# Changing a nanobody against a ketopantoate reductase C-terminal domain-containing protein

The target is a ketopantoate reductase C-terminal domain-containing protein from Sphingomonas.

Target sequence: MQQDGMLKARAELCERIDGLRAAIANGPIAGLCDKASDVRHLAQRYQLRPVADLAWKLEGRLARGERGPSVIDMLSLMREASENGRAAPHAASPSVAAASARVM

Starting nanobody, numbered sequentially along its chain: QVQLVESGGGLVQAGGSLTLSCVASGRTLSSYTVGWFRQAPGKEREFVAAINRGGGSTNYADSVKGRFTISRDDAKNTVYLQMNSLKPEETAVYYCAATPISLSSFYEELFEYWGQGTQVTVSS

Predicted structure:
């Protein structure tokens, strides 16, 4: 994974998230879910786990027909995490997995 | 990153008051929206109050409006929840949580950082 590839991936994620946001008001549910799934898969490829996790939860809300403030806030958090967030650590990092500040 | 520690919980009689504190280390809370959530035994965790980043708006669950007040002291890197006129049904573990965006909805999945919680017990 080179630095240029990560910068390009983050830019593409932001662009796809912006497109999904623009489509929220009037897009069909299946199309919105497809766009969120595309974000999830791209984020997974580049190990941007916070973005992938949010996209997965967003897919569920969109599938139930939600389009209100919760969806908009999720898109905002996804965009912030794509632009400024960290990549996931190596699989099962003890410090991340053991962090007491994390709540499920 | 941000580590959050709640304090100020305890036992209080119905009608009483408590102040909860959420102290952050690692990073300043001024860049974060901070919320309080609570979880009563056998129930799902629910939103209580939040203060948006940058001296932003405050928001409250309907059940606590007029009785609870959230505030922040950025110099102490601390957010407070003043709880007045407490009711027995408000017995719960109270959690502080933070997120780096301004919010208009307050679901727990929107908050990235969480404290361990502090127990509040309101006796009848």

All structures and outcomes here are computed predictions, not laboratory measurements.

## 1. Binder positions 103, 107 and 110

The binder's CDR3 loop takes valine in place of Leu103, lysine in place of Tyr107 and phenylalanine in place of Leu110. On the target, Leu103 touches Asp73, Tyr107 touches Arg61 and Ser70, and Leu110 touches Asp73 and Met74.

The mutant is expected to bind about as well as the starting design, which remains the running best. In a shifted pose, Phe110 adds the target's Ser70 and Leu77, while Lys107 brings positive charge near its Arg61. Extra packing and repulsion may cancel.

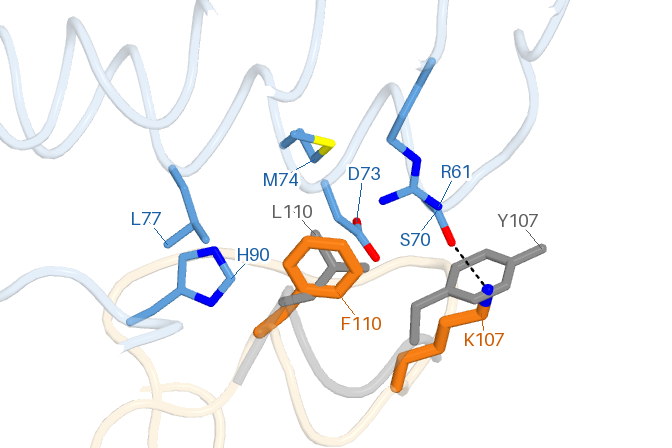
Phe110 and Lys107 near target Arg61, Ser70, Asp73 and Met74, with old side chains gray, new ones orange and target residues blue. The close-ups each come from a single predicted structure, whose polar contacts are dashed; the text follows the consensus of the predictions, so the two can differ.

## 2. Binder position 100

Aspartate goes in place of Pro100, which rests against the target's Leu77 and Glu80.

With aspartate in place, the binder is predicted to bind worse, and the change is dropped. No reliable pose emerges. Aspartate may lose proline's restraint on the loop while placing negative charge near the target's Glu80.

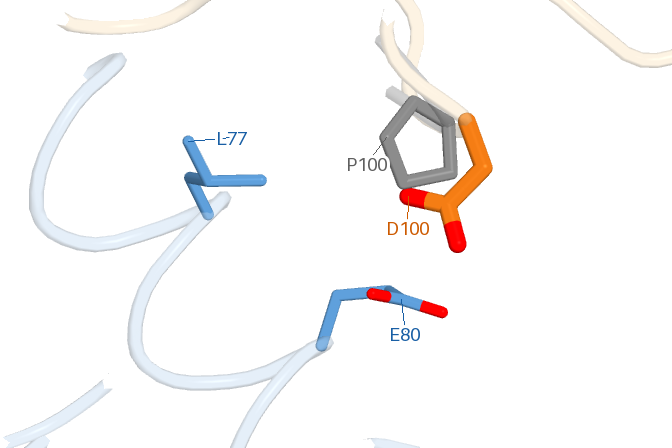
Asp100 overlaid on the earlier pose, beside target Leu77 and Glu80.

## 3. Binder position 110

Tyrosine goes in place of Leu110, the neighbour of target Asp73 and Met74.

The prediction is a large regression from the running best, which stands. The binder cannot be placed with confidence. Since phenylalanine is tolerated among the changes of step 1, the difficulty may lie in burying tyrosine's hydroxyl.

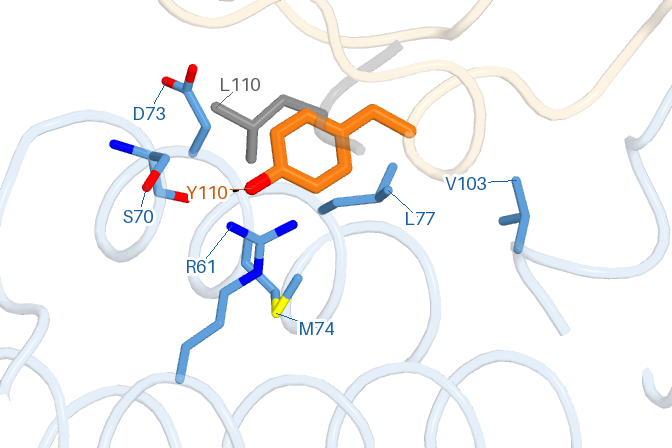
Tyr110 near target Asp73, Met74 and Leu77.

## 4. Binder position 107

Aspartate goes in place of Tyr107, which lies against the target's Arg61 and Ser70.

This mutant is expected to bind far more avidly, and becomes the running best. Asp107 forms a salt bridge with target Arg61, and as the pose shifts, binder Ser105 hydrogen-bonds to the backbone of target Ser70. Charge pairing is the likely benefit, one that neither tyrosine nor lysine offers.

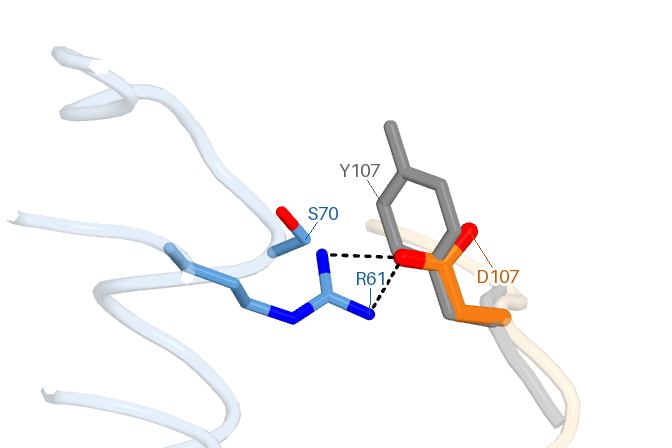
Asp107 beside target Arg61 and Ser70.

## 5. Binder position 113

Tryptophan goes in place of Tyr113, which has no consistent contact with the target.

Predicted binding is about the same, so tyrosine stays. The pose adjusts, but Trp113 only grazes the target's His90, apparently burying too little surface to matter.

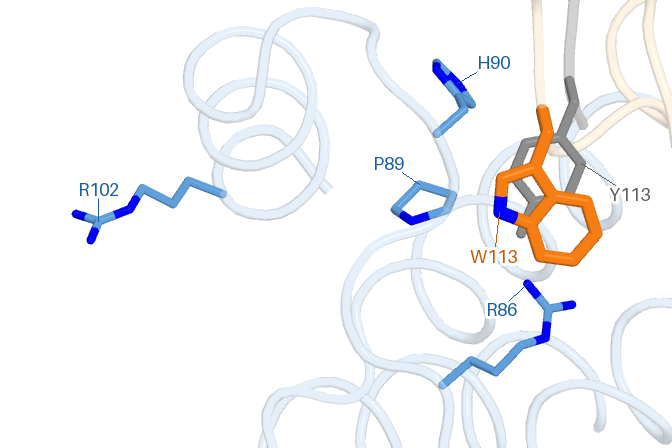
Trp113 near target Pro89 and His90.

## 6. Binder positions 101, 102 and 104

This step puts valine in place of Ile101, phenylalanine in place of Ser102 and leucine in place of Ser104. Ile101 meets the target's Ser76, Leu77 and Glu80. Ser102 brushes its Asp73, to which Ser104 hydrogen-bonds through both side chain and backbone.

The prediction is an improvement, and all three changes enter the running best. Val101 and Phe102 touch what their predecessors did. Leu104 keeps the backbone bond and trades the other for packing against target Pro69, Ile72 and Asp73. The pose also moves, and no single change can be credited.

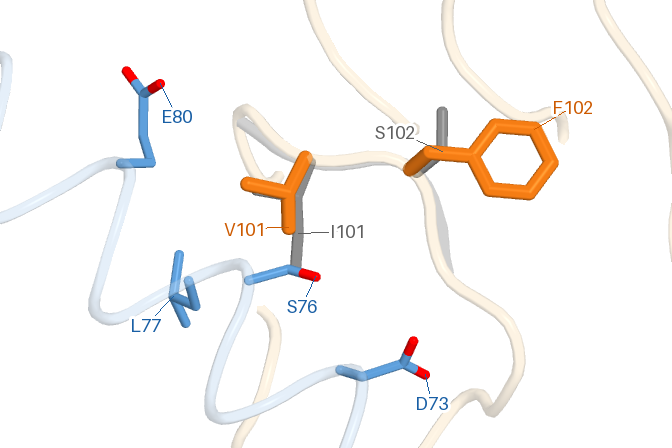
Val101 and Phe102 near target Asp73, Ser76, Leu77 and Glu80.

## 7. Binder positions 99, 101 and 112

The changes are tryptophan in place of Thr99, tyrosine in place of Val101 and tryptophan in place of Glu112. All three old residues meet the target's Leu77, Thr99 only lightly, and Val101 also meets its Ser76 and Glu80.

The mutant is expected to bind far less avidly and is discarded. With no dependable pose, one can only suspect that three large aromatics crowd the same patch.

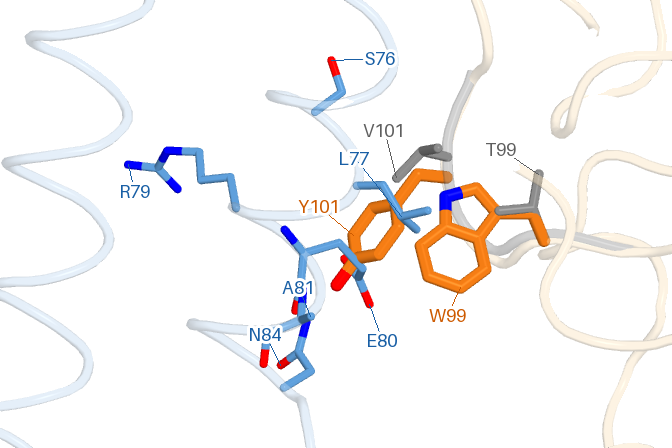
Tyr101 and Trp99 overlaid on the earlier pose, near target Ser76, Leu77 and Glu80.

## 8. Binder positions 100, 101 and 104

Phenylalanine goes in place of Pro100, threonine in place of Val101 and phenylalanine in place of Leu104. The first two old residues share the target's Leu77 and Glu80, while Leu104 covers its Pro69, Ile72 and Asp73.

Modelled binding is much worse, and none of the changes is kept. The pose is uncertain. Losing proline is a suspect, given step 2, but the other changes may contribute.

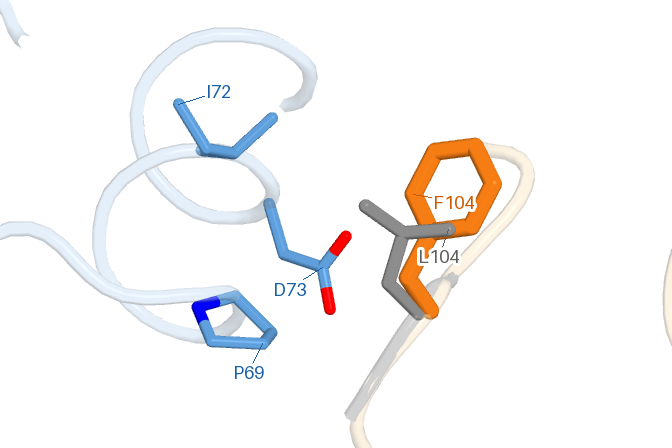
Phe104 overlaid on the earlier pose, near target Pro69, Ile72 and Asp73.

## 9. Binder positions 101, 112 and 113

This step puts isoleucine in place of Val101, phenylalanine in place of Glu112 and tryptophan in place of Tyr113. Val101 touches the target's Ser76, Leu77 and Glu80, Glu112 touches its Leu77, and Tyr113 has no steady partner.

The prediction is an improvement, giving a new running best. In a shifted pose, Phe112 nestles among target Pro50, Leu54, Leu77, Ala81, Ala87, Ala88 and Pro89. Trp113 shares the last three, and Ile101 adds target Asp73. This nonpolar patch probably suits a ring better than a carboxylate, although the three changes are not separated.

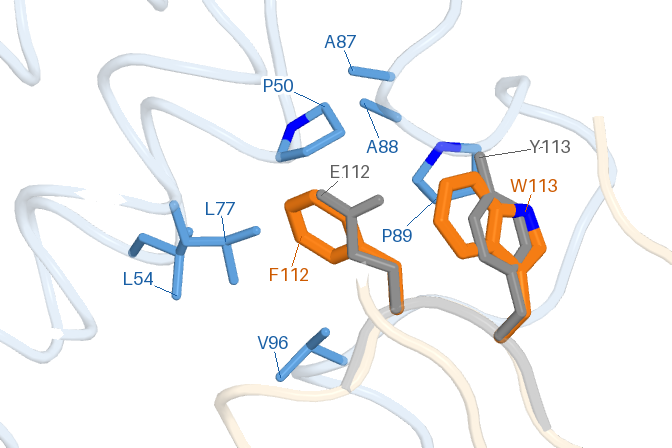
Phe112 and Trp113, with the old binder overlaid on the new pose, near target Pro50, Leu54, Leu77 and Pro89.

## 10. Binder position 104

Serine goes in place of Leu104, which now touches the target's Ile72 and Asp73, with a backbone hydrogen bond to the latter.

The mutant is expected to bind much as the running best does, and leucine stays. The packing disappears but the backbone bond survives, suggesting that leucine's side chain adds little here.

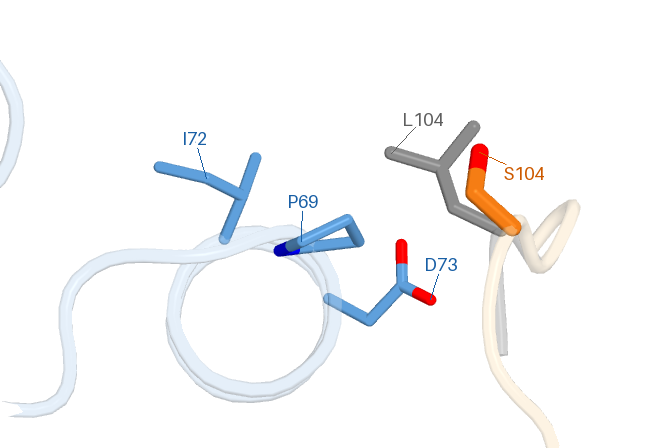
Ser104 near target Pro69, Ile72 and Asp73.

## 11. Binder position 110

Methionine goes in place of Leu110, still seated against target Asp73 and Met74.

With methionine in place, the binder is predicted to bind far worse, so leucine remains. Met110 keeps both partners and adds target Ser70, but contacts elsewhere vanish, including binder Glu109 with target Lys57 and binder Phe112 with target Pro50. A flexible chain may seat the loop poorly, though the contacts hardly explain so large a loss.

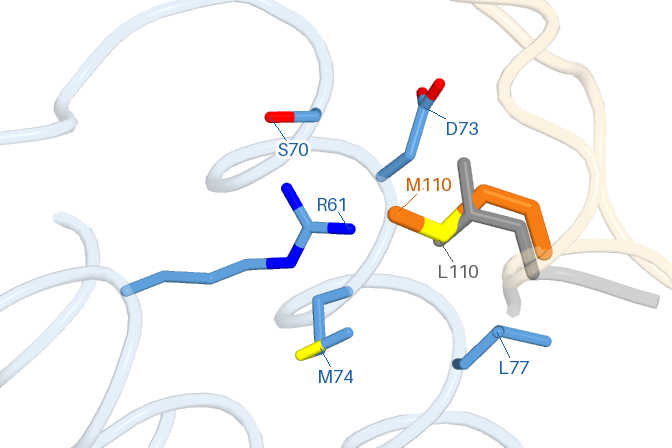
Met110 near target Ser70, Asp73 and Met74.

## 12. Binder position 104

Valine goes in place of Leu104, which contacts the target's Ile72 and Asp73.

The prediction is essentially no change, and the running best stands. Val104 touches target Pro69 instead and preserves the backbone bond to Asp73, which again appears to matter more than the side chain.

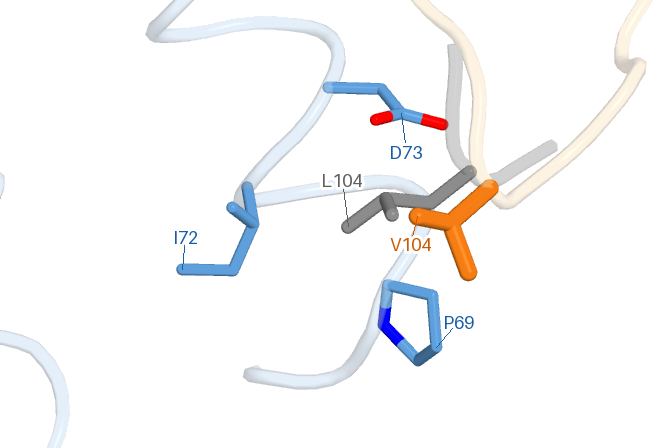
Val104 near target Pro69, Ile72 and Asp73.

## 13. Binder positions 101, 110 and 112

The changes are methionine in place of Ile101, phenylalanine in place of Leu110 and proline in place of Phe112. Together the old residues cover the target from Asp73 and Met74, through Leu77, to the nonpolar patch around Leu54.

The mutant is expected to bind far less avidly and is set aside. No trustworthy pose results. Proline could both empty the patch and bend the loop, but its effect is not isolated.

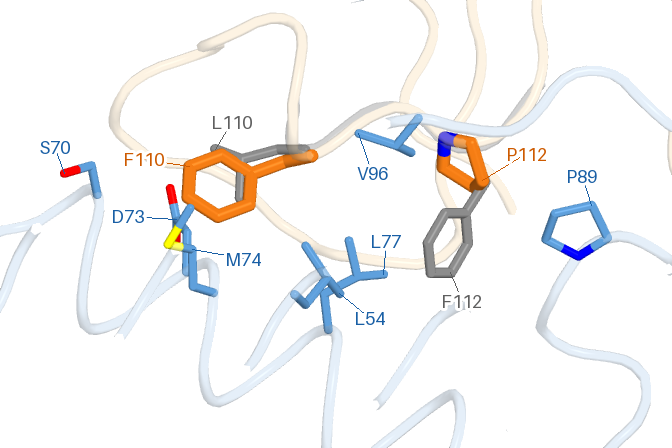
Pro112 and Phe110 overlaid on the earlier pose, near target Leu54, Asp73, Met74 and Leu77.

## 14. Binder position 100

Tyrosine goes in place of Pro100, which now touches the target's Leu77, Glu80 and Ala87.

Computed binding is far worse, and proline is retained. Tyr100 exchanges target Ala87 for Arg86, the pose moves, and binder Phe112 loses target Pro50 and Ala81. Proline's compact, rigid ring may position the loop as neither aspartate nor an aromatic can.

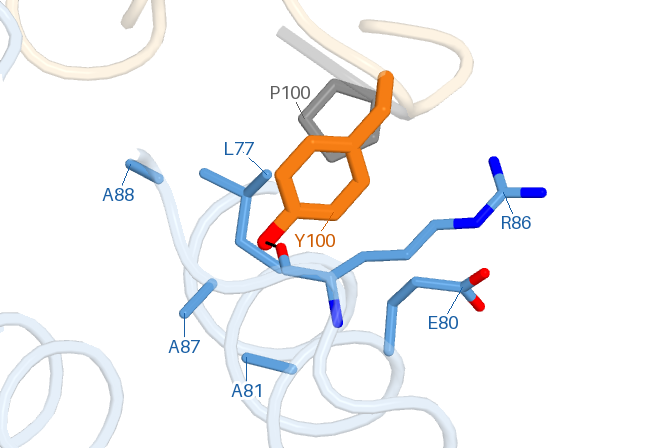
Tyr100 near target Leu77, Glu80, Arg86 and Ala87.

## 15. Binder positions 99, 105 and 107

Asparagine goes in place of Thr99, leucine in place of Ser105 and serine in place of Asp107. On the target, Thr99 skims Leu77, Ser105 touches Pro69 and Ser70 and hydrogen-bonds twice to Asp73, and Asp107 pairs with Arg61.

The prediction is a large regression, and the running best is unchanged. No pose is convincing. Removing a hydrogen-bonding hydroxyl and a salt bridge together probably costs too much.

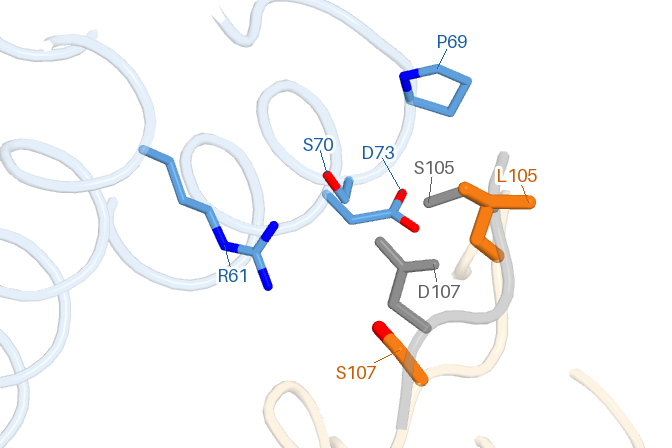
Leu105 and Ser107 near target Arg61, Pro69, Ser70 and Asp73.

## 16. Binder positions 102, 104 and 112

This step puts asparagine in place of Phe102, serine in place of Leu104 and leucine in place of Phe112. Phe102 grazes the target's Asp73, Leu104 meets its Ile72 and Asp73, and Phe112 fills its nonpolar patch.

The mutant is expected to bind far less avidly and is not kept. Leu112 reaches only target Leu77, and binder Trp113 loses target Ala88 and Pro89. Serine alone is neutral in step 10, so the vacated patch is the likeliest cause, although Asn102 cannot be excluded.

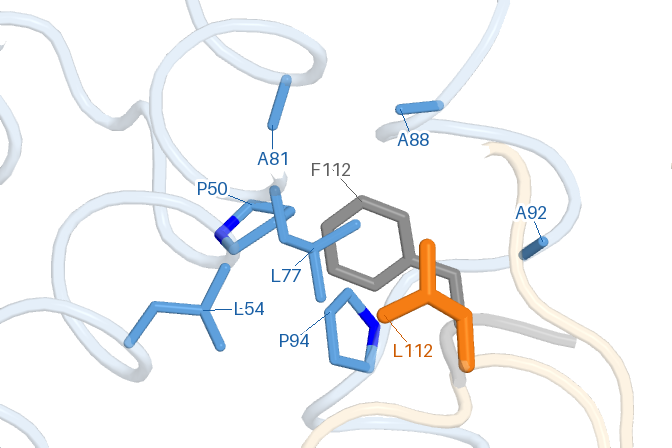
Leu112 near target Pro50, Leu54, Leu77 and Ala81.

## 17. Binder positions 104, 105 and 112

The changes are arginine in place of Leu104, tyrosine in place of Ser105 and leucine in place of Phe112. The first two old residues hydrogen-bond to target Asp73, while Phe112 spans the nonpolar patch.

With these in place, the binder is predicted to bind far worse, and the changes are dropped. The pose is unresolved, but disturbing both sites at once could account for the loss.

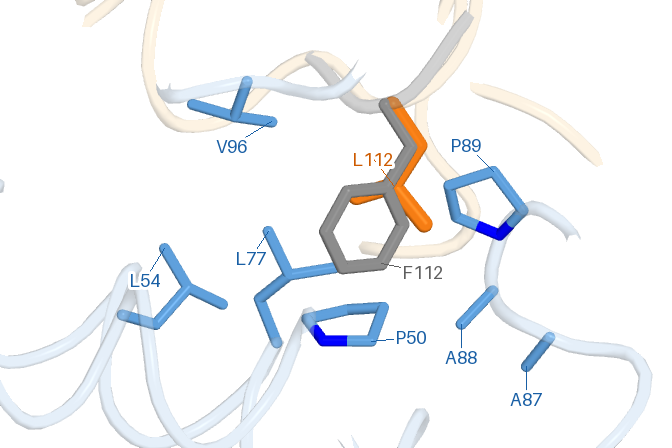
Leu112 overlaid on the earlier pose, near target Pro50, Leu54, Leu77 and Pro89.

## What the target wants from a binder

The overall best design comes from step 9 and is predicted to bind far better than the start. It carries Phe102, Leu104, Asp107, Phe112 and Trp113, with Ile101 restored.

Final sequence: QVQLVESGGGLVQAGGSLTLSCVASGRTLSSYTVGWFRQAPGKEREFVAAINRGGGSTNYADSVKGRFTISRDDAKNTVYLQMNSLKPEETAVYYCAATPIFLLSFDEELFFWWGQGTQVTVSS

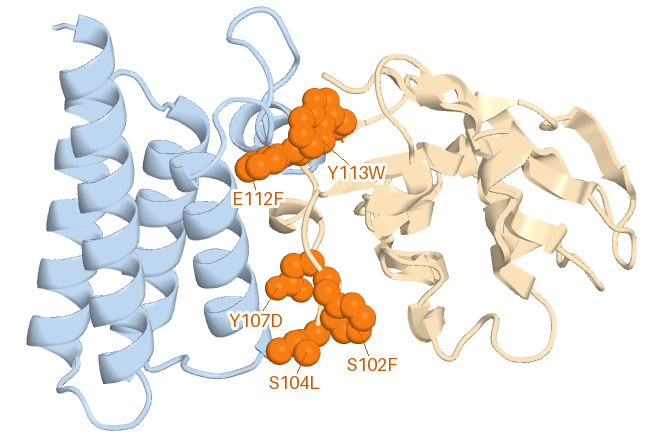
The final complex, with the target pale blue, the binder pale orange and side chains that differ from the start as orange spheres.

The predictions favor an interface carried mainly by CDR3. Aspartate at binder position 107 gives the clearest single gain, joining Glu109 opposite the target's Arg61. Target Asp73 accepts hydrogen bonds from binder Ser105 and the backbone at 104, where serine, valine and leucine serve about equally. Binder Pro100, Ile101 and Leu110 supply compact nonpolar packing along the target helix from Asp73 to Glu80. Phenylalanine at 112, flanked by Trp113, appears to suit the patch between the target's helices and its Ala87–Pro89 loop.

The predictions disfavor replacing Pro100 and putting tyrosine or methionine at 110. On the less direct evidence of combined changes, they also disfavor bulky residues at 105, shrinking Phe112 and crowding several new aromatics around the target's Leu77.